# Reading an antibody interface with a carboxypeptidase regulatory-like domain

The surface this antibody Fv covers is a mostly polar patch of β-strands and an adjoining loop, on a carboxypeptidase regulatory-like domain-containing protein from Burkholderiales. None of these antibodies has been made or assayed, so structures and binding effects alike are predictions.

Target: MTARLQTRWIAGLTGWALMLATAQACGAEHAALPAEKTSHGISYLSGGVGLDESTALKAARKDYSLDIETFQSANGKNEYTAAVPLTVTRSNGEVVFEAPTDGPFTLLRLPPGTYVVKASHQGQTQQRQVQVGTGLGAKASFVFKPGS

Starting Fv: VH: EVQLQESGPSLVKPSQTLSLTCSVTGDSVSSASWSWIRKFPGNKLEYMGYISSTGSTEYHPSLKSRISITRDTSKNQHYLQLSSVTTEDTATYYCANWSLEYWGEGTLVTVSA VL: DIVLTQSPATLSVTPGDSVSLSCRASQSIENQLHWYQQKSHESPRLLIKYATTRFSGIPSRFSGSGSGTDFTLSINSVETEDFGMYFCQQSYESDYTFGGGTKLEIK

Predicted structure:
Amino acid sequence: MTARLQTRWIAGLTGWALMLATAQACGAEHAALPAEKTSHGISYLSGGVGLDESTALKAARKDYSLDIETFQSANGKNEYTAAVPLTVTRSNGEVVFEAPTDGPFTLLRLPPGTYVVKASHQGQTQQRQVQVGTGLGAKASFVFKPGS
Amino acid sequence: EVQLQESGPSLVKPSQTLSLTCSVTGDSVSSASWSWIRKFPGNKLEYMGYISSTGSTEYHPSLKSRISITRDTSKNQHYLQLSSVTTEDTATYYCANWSLEYWGEGTLVTVSA
Amino acid sequence: DIVLTQSPATLSVTPGDSVSLSCRASQSIENQLHWYQQKSHESPRLLIKYATTRFSGIPSRFSGSGSGTDFTLSINSVETEDFGMYFCQQSYESDYTFGGGTKLEIK
């Protein structure tokens, strides 16, 4: 006549915990990337303000044809930027992409070709020529000085 | 291939607006970006600005208050207007494509009373 | 503003001589320097783009070198058609600037 309390409360919760753990592991890796957007028919990601998002964007660079990175120099260090107007043109100046950044990393899916990337911040407008589709991922990097 | 030709008055009085036309052949004004440049006496070149394929403009900061670059895509032309001119605006004016690979012949504009 | 300083202001040479023209930028412009020739009563002609790349149709006696702040246009064995003005131009910032020019003249 030894009734133990353990037999009636074991059911139900263990199955839910296992399913949730499995779903969370799969979803967490993809949830770190910002949502893909489109401008002028060009697919892109932009962001990297938080550590998880910046880490995910750095890992995603290999899947995009152009990596645009925008920072500002403060106290001898590169610091994050956001809301930087970007324009990408062909060599003849045809605009093929325009968007403001959402963080320091912006990844584009451009067709192969020669492009010029323009970025403006704090009254400075810089530009870089890049070659897309030459066998290496293309990169344009911008560091803006304090408001001059 | 791409050819550009400037046209407009060669003499402008001080305080008036300088107005020039660039006629483009061999490419569409709406599918590319186009620049204006001027050369002063004494061989000094100054980039004035451009109009993009979407119609947006960027101007040299020193001219921003006086310059306008516009286009008429149906005529395949783009235009320079420079207001409140002085004798210091006397120069040869060139239109070019955005990357400055192809230049018009240039037109001398003299600002004189 | 990015200032481009060209030197010498004038270079007097005999056809067949080889010459070097200098352009110095007030800050690093990476490779974003371009070279132009302008003869009397003509429009500027692009020679070299992005410091070292000859534009289409430019003779191989023209070459460019340099990066950062110091750039050189070299003309190997000057020909009589080469006399005129030479300008450098930067595209590092969208408000392009030009050098003051070097005049290449016959000795």
């Amino acid at each position: 006549m030894t009734a133990r309390l353990q037999t009636r409360w074991i059911a139900g919760l263990t199955g839910w915990a296992l399913m949730l753990a499995t779903a969370q592991a799969c979803g967490a890796e993809h949830a770190a990337l910002p949502a893909e957007k489109t401008s002028h028919g060009i697919s892109y990601l932009s962001g990297g303000v938080g550590l998880d998002e910046s880490t995910a964007l750095k890992a995603a660079r290999k899947d995009y044809s152009l990596d645009i990175e925008t920072f500002q120099s403060a106290n001898g260090k590169n610091e994050y930027t956001a809301a930087v107007p970007l324009t990408v043109t062909r060599s003849n100046g045809e605009v093929v992409f325009e968007a403001p950044t959402d963080g320091p990393f912006t990844l584009l899916r451009l067709p192969p070709g020669t492009y010029v990337v323009k970025a403006s911040h704090q009254g400075q407008t810089q530009q870089r020529q890049v070659q897309v589709g030459t066998g290496l991922g293309a990169k344009a990097s911008f560091v803006f000085k304090p408001g001059s | 291939e791409v050819q550009l030709q400037e046209s407009g008055p060669s003499l402008v009085k001080p305080s008036q607006t300088l107005s020039l036309t660039c006629s483009v052949t061999g490419d569409s004004v709406s599918s590319a970006s186009w620049s204006w440049i001027r050369k002063f006496p004494g061989n000094k070149l100054e980039y004035m600005g451009y109009i993009s394929s979407t119609g947006s403009t960027e101007y040299h900061p020193s001219l921003k208050s006086r310059i306008s670059i516009t286009r008429d895509t149906s005529k395949n032309q783009h235009y320079l207007q420079l207001s409140s001119v002085t004798t210091e605006d006397t120069a040869t004016y060139y239109c070019a494509n955005w990357s400055l690979e192809y230049w018009g012949e240039g037109t001398l504009v003299t600002v004189s009373a | 503003d990015i200032v481009l300083t060209q030197s010498p202001a004038t270079l007097s040479v005999t056809p067949g001589d080889s010459v070097s023209l200098s352009c110095r930028a007030s800050q690093s412009i990476e490779n974003q320097l371009h070279w132009y020739q302008q003869k009397s009563h003509e429009s500027p002609r692009l020679l070299i783009k992005y410091a070292t790349t000859r534009f289409s149709g430019i003779p191989s006696r023209f070459s460019g070198s340099g990066s950062g702040t110091d750039f050189t246009l070299s003309i190997n064995s000057v020909e009589t058609e080469d006399f005129g003005m030479y300008f450098c131009q930067q595209s590092y910032e969208s408000d392009y600037t030009f050098g003051g020019g070097t005049k290449l003249e016959i000795k």

Binder residues carry HC or LC for the heavy or light chain, and unprefixed residues are the target's. Numbering is sequential along each chain.

At the start, the HC covers the loop from Asn92 to Val95 and reaches Val116 and Lys118, while the LC follows the strand from Thr125 to Gln129. Each variant is made from and compared with the baseline, the best design so far.

## HC Trp98→Phe, HC Ser99→Gln and LC Gln32→Glu

Predicted affinity rises with these replacements. In CDR-H3, the smaller phenylalanine keeps tryptophan's packing against Gly93 and Val116 and adds Asn92 and Lys118. Where serine only grazes Ser91, the longer glutamine rests against it and hydrogen-bonds to Gln129. In CDR-L1, the change to glutamate moves a hydrogen bond from the backbone of Gln127 to that of Gln129.

HC Glu58 loses its salt bridge to Lys118, but the broader fit may outweigh that. No replacement can be credited alone, and all three enter the baseline.

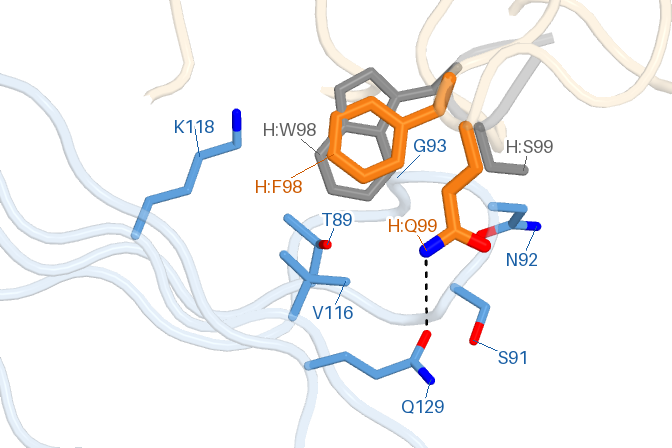
HC Trp98→Phe and HC Ser99→Gln near Ser91, Asn92, Val116 and Gln129, with old side chains gray, new ones orange and target residues blue. Only one of the repeated predictions is pictured each time, with dashes for its possible hydrogen bonds; only those that persist from model to model count as bonds in the text.

## LC Tyr50→Thr

The modelled interaction gets weaker with threonine at this CDR-L2 position. Tyrosine lies against Gln129 and hydrogen-bonds to it, whereas threonine hardly reaches it, so a hydroxyl on a short side chain seems insufficient. HC Glu58 regains its salt bridge to Lys118, while HC Phe98 loses its packing there. The tyrosine stays.

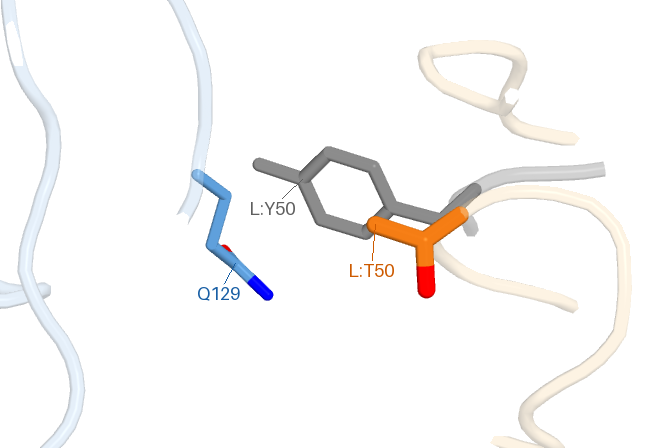
LC Tyr50→Thr beside Gln129.

## HC Ser31→Gly

Glycine here is predicted to be harmless, with no real gain. Both residues merely brush Asn92 and Glu94 from CDR-H1, suggesting that the side chain contributes little. The baseline keeps serine.

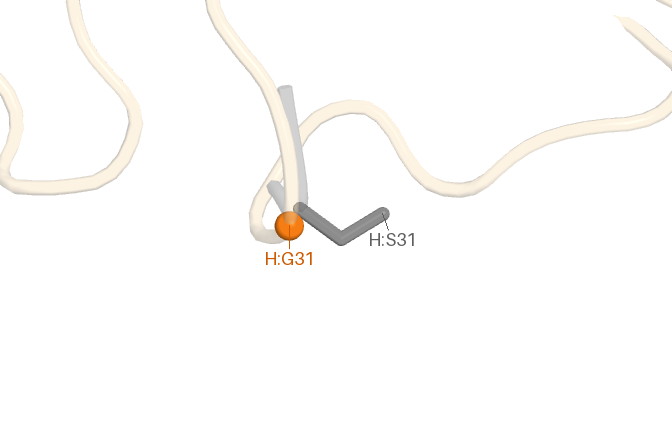
The site of HC Ser31→Gly.

## HC Tyr50→Phe, HC Phe98→Tyr and LC Glu32→Asp

This variant comes out far behind in the prediction and is dropped. It has no reliable placement on the target, so only the old contacts offer clues. HC Tyr50 loses the hydroxyl that can bond to Lys118, HC Phe98 gains one in a packed site beside Val116, and aspartate may be too short to reach the Gln129 backbone. Any of these conservative changes could be responsible.

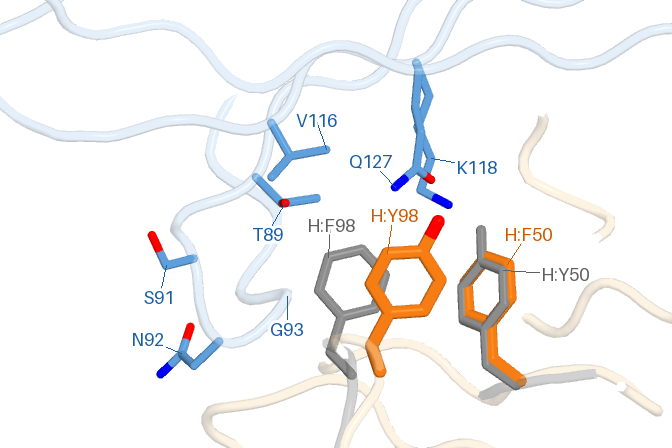
HC Phe98→Tyr and HC Tyr50→Phe, overlaid on the baseline pose near Gly93, Val116 and Lys118.

## HC Ser53→Val, HC Gln99→Ile and LC Glu30→Tyr

Predicted affinity falls sharply, and the baseline stands. HC Ser53 normally sits against Glu94 and bonds to the Val95 backbone, HC Gln99 bonds to Gln129, and LC Glu30 forms a salt bridge with Arg128. The new binding geometry is uncertain, but valine and isoleucine side chains cannot hydrogen-bond and tyrosine is uncharged, making lost polar pairing a plausible cause.

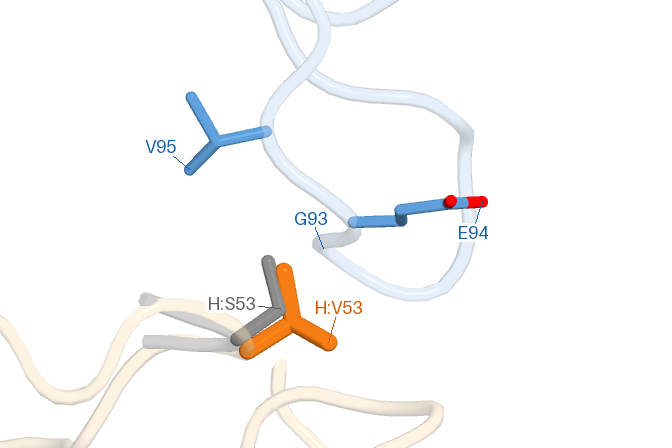
HC Ser53→Val, overlaid on the baseline pose beside Gly93, Glu94 and Val95.

## HC Phe98→His, LC Ser94→Thr and LC Tyr96→His

The predicted effect is strongly negative, so none is kept. With no trustworthy bound structure, the reasons are guesses. Histidine is more polar than the HC phenylalanine beside Val116, and shorter than the LC tyrosine that bonds to Gln127. Threonine adds a branch where LC Ser94 pairs its backbone with Thr125.

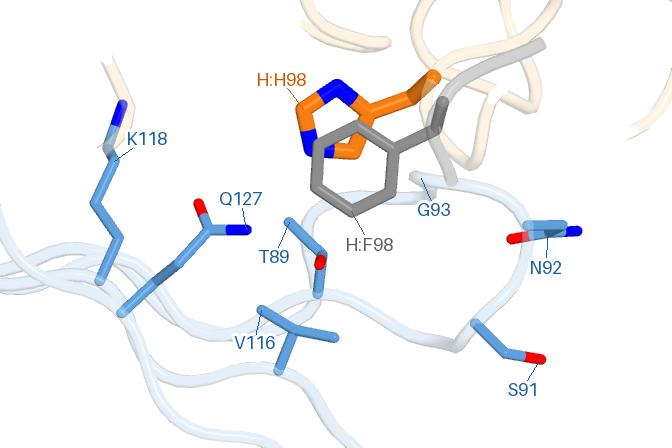
HC Phe98→His among Asn92, Gly93, Val116 and Lys118.

## LC Asp95→Gln

Glutamine leaves predicted affinity about level. Although the position is in CDR-L3, neither residue makes a lasting target contact, which probably explains why its charge is dispensable. Aspartate remains.

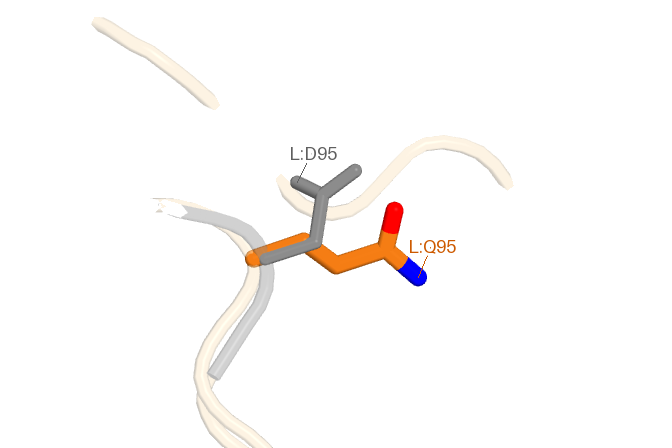
The site of LC Asp95→Gln.

## HC Glu58→Asp, LC Ser91→Gly and LC Ser94→Asp

Together these are predicted to be very harmful, and they are discarded. The variant finds no dependable pose. Shortening HC Glu58 could break its hydrogen bond to Thr125, and glycine could loosen CDR-L3, though LC Ser91 only skims Gln127. Replacing LC Ser94 puts a charge at the backbone pairing with Thr125.

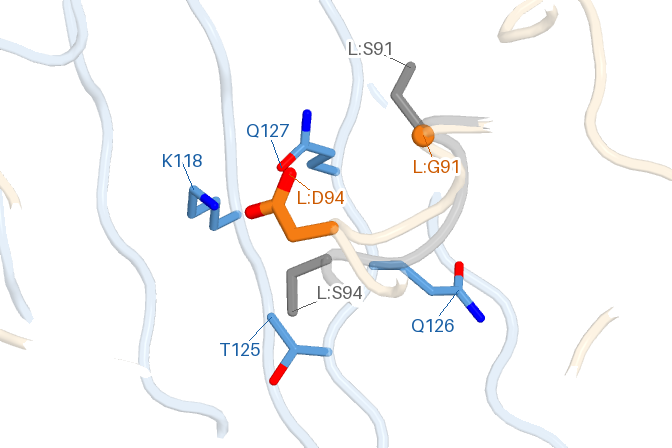
LC Ser94→Asp and LC Ser91→Gly, overlaid on the baseline pose along Thr125, Gln126 and Gln127.

## HC Ala32→Ser, LC Tyr92→Gln and LC Glu93→Asn

The modelled interaction gets much weaker, leaving the baseline unchanged. There, HC Ala32 nestles against Asn92, and LC Tyr92 lies across Gln126 and Arg128, bonding to Arg128 and the Gln127 backbone. LC Glu93 only brushes Thr125 and Gln126. Losing the aromatic ring is a tempting explanation, but the new contacts are unresolved and the replacements cannot be separated here.

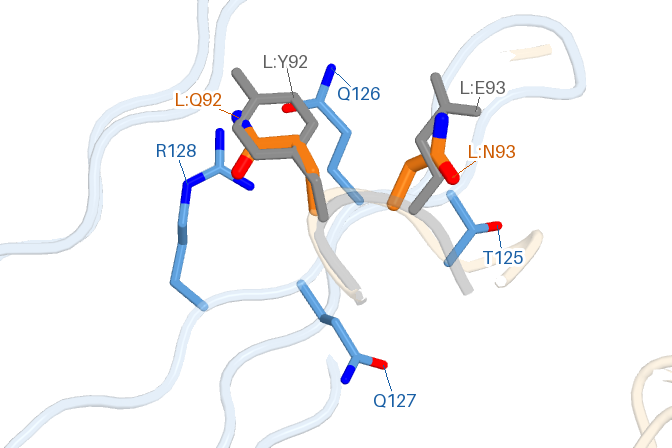
LC Tyr92→Gln and LC Glu93→Asn, overlaid on the baseline pose along Thr125 to Arg128.

## LC Tyr50→Arg, LC Glu93→Ala and LC Tyr96→His

This combination lands far behind in the prediction and is set aside without a credible pose. It removes the tyrosines that cover and hydrogen-bond to Gln129 and Gln127. It also makes the LC more positive, which may suit a surface bearing Lys118 and Arg128 poorly.

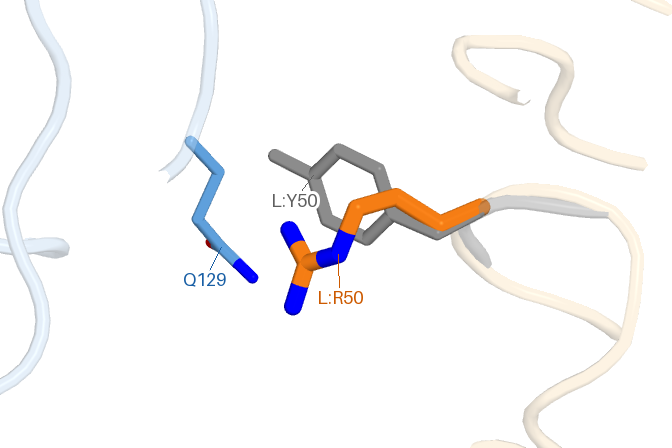
LC Tyr50→Arg, overlaid on the baseline pose beside Gln129.

## HC Tyr50→Ser, HC Glu58→His and LC Tyr96→Ser

Predicted affinity falls steeply, and the baseline holds. The original side chains hydrogen-bond to Lys118, Thr125 and Gln127, respectively. Where the variant would sit is unclear, but the serines probably cannot span the gaps the tyrosines fill, and histidine lacks glutamate's negative charge.

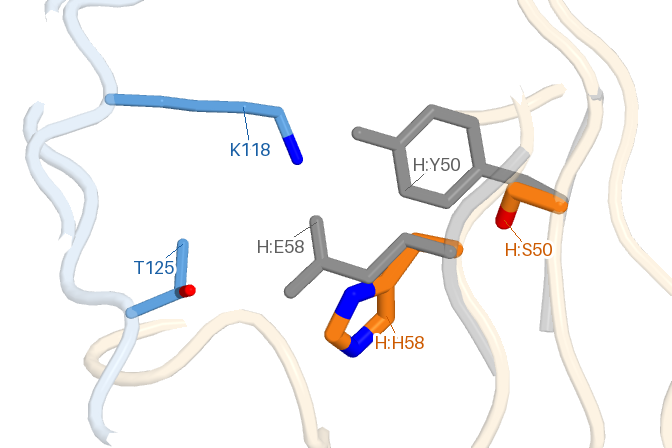
HC Glu58→His and HC Tyr50→Ser, overlaid on the baseline pose near Lys118 and Thr125.

## LC Ser94→Asp

On its own, this aspartate has a strongly negative predicted effect and is rejected. Serine fits against Thr125 with their backbones hydrogen-bonded, whereas aspartate yields no convincing complex. A larger, charged group is probably hard to accommodate so close to the strand. This replacement could be enough to explain the earlier combination containing it.

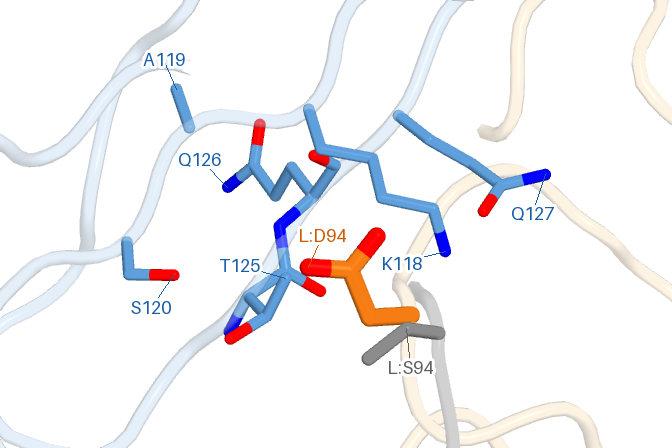
LC Ser94→Asp, overlaid on the baseline pose near Lys118, Ser120 and Thr125.

## LC Leu33→Phe

Phenylalanine comes out ahead in the prediction and joins the baseline. Neither residue has a steady contact with the target, but neighbouring LC Glu32 now packs against Arg128. The effect looks indirect, with the bulkier ring perhaps adjusting how CDR-L1 sits.

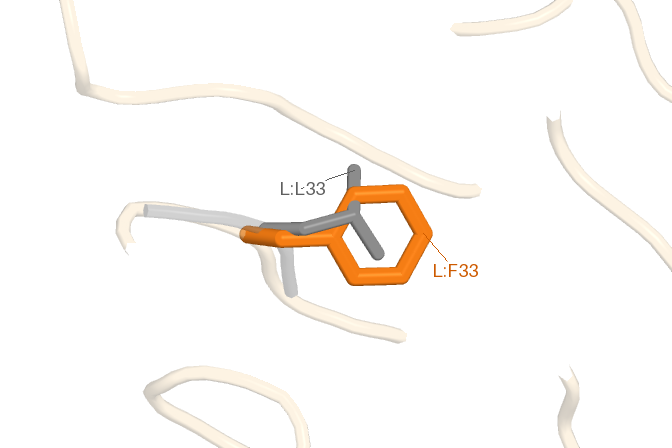
The site of LC Leu33→Phe.

## LC Gln27→Leu

The predicted effect of leucine is essentially neutral. Glutamine makes only glancing contact with Lys145, and leucine loses that at no evident cost, as might be expected at the rim of an interface. Glutamine is retained.

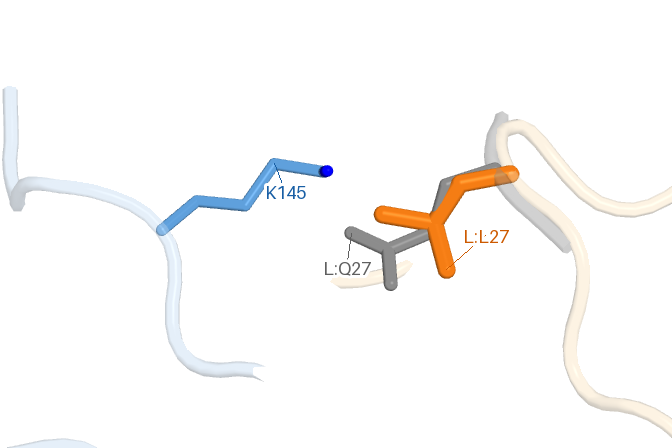
LC Gln27→Leu near Lys145.

## LC Glu93→Asn

Asparagine alone makes the modelled interaction much weaker, so glutamate stays. The contacts do not explain this: glutamate grazes Gln124, Thr125 and Gln126, and asparagine still grazes the latter two. Longer-range electrostatics or the shape of CDR-L3 may matter. Either would fit the poor predictions for the earlier combinations with asparagine or alanine here.

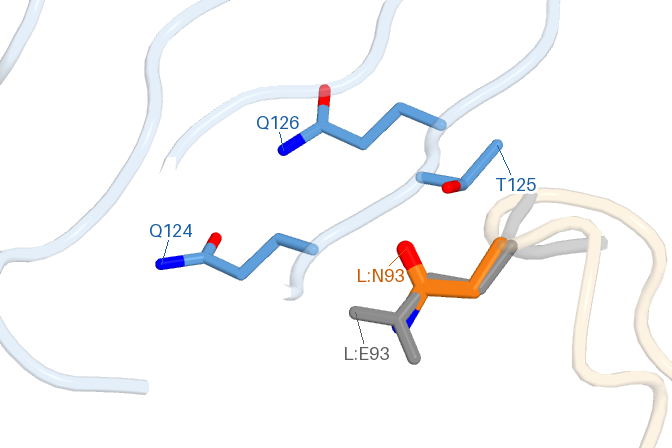
LC Glu93→Asn beside Gln124, Thr125 and Gln126.

## HC Asp27→Glu, LC Tyr92→Phe and LC Tyr96→Glu

This set is predicted to be helpful and is carried forward. The longer HC Glu27 hydrogen-bonds to Asn92, which aspartate scarcely reaches. LC Phe92 gives up the hydrogen bond to Arg128 but keeps the packing against Gln126 and Arg128 and the backbone pairing with Gln127. LC Glu96 loses tyrosine's packing against Gln127 yet still hydrogen-bonds to it.

The gain belongs to the group, though it shows that neither tyrosine is indispensable. Histidine and serine at LC position 96 appear only in combinations, so their own effects remain unknown.

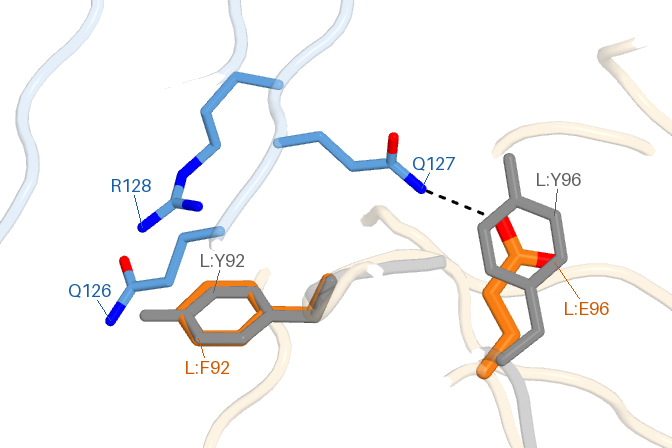
LC Tyr92→Phe and LC Tyr96→Glu beside Gln126, Gln127 and Arg128.

## The resulting Fv and what the target wants

The best design carries HC Asp27→Glu, HC Trp98→Phe, HC Ser99→Gln, LC Gln32→Glu, LC Leu33→Phe, LC Tyr92→Phe and LC Tyr96→Glu. It comes out far ahead of the start in the prediction, with a confidently modelled interface.

Final Fv: VH: EVQLQESGPSLVKPSQTLSLTCSVTGESVSSASWSWIRKFPGNKLEYMGYISSTGSTEYHPSLKSRISITRDTSKNQHYLQLSSVTTEDTATYYCANFQLEYWGEGTLVTVSA VL: DIVLTQSPATLSVTPGDSVSLSCRASQSIENEFHWYQQKSHESPRLLIKYATTRFSGIPSRFSGSGSGTDFTLSINSVETEDFGMYFCQQSFESDETFGGGTKLEIK

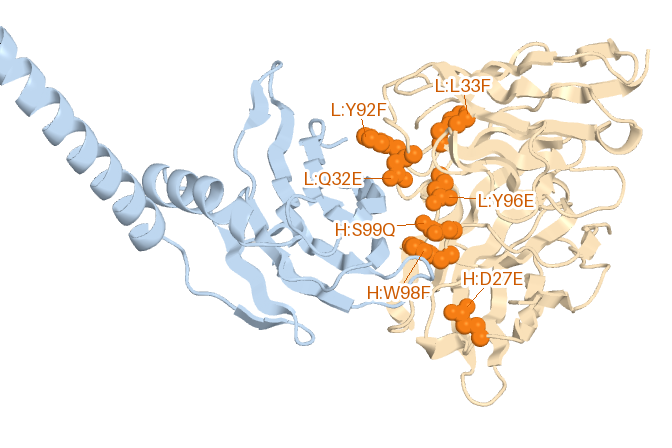
The whole final complex, with the target pale blue, the binder pale orange and side chains that differ from the start as orange spheres.

Over the target's loop, the predictions favor small residues at HC 32, HC 33 and HC 53, with HC Phe98 packed between the loop and Val116. Around them, they favor polar side chains long enough to reach a partner: HC Glu27 for Asn92, HC Tyr50 for Lys118, HC Glu58 for Thr125 and HC Gln99 for Gln129. Most of this rests on modelled contacts and grouped replacements.

Along the strand, the favored arrangement pairs backbones through an aromatic LC Phe92 and a small LC Ser94. Glutamates at LC 30 and LC 32 flank Arg128, LC Glu96 bonds to Gln127, and LC Tyr50 covers Gln129, while LC Phe33 seems to help indirectly.

The clearest things to avoid, each predicted to hurt on its own, are LC Tyr50→Thr, LC Ser94→Asp and LC Glu93→Asn. Stripping several hydrogen-bonding side chains at once also fares badly in the predictions, and even a residue with little direct contact may not be free to change.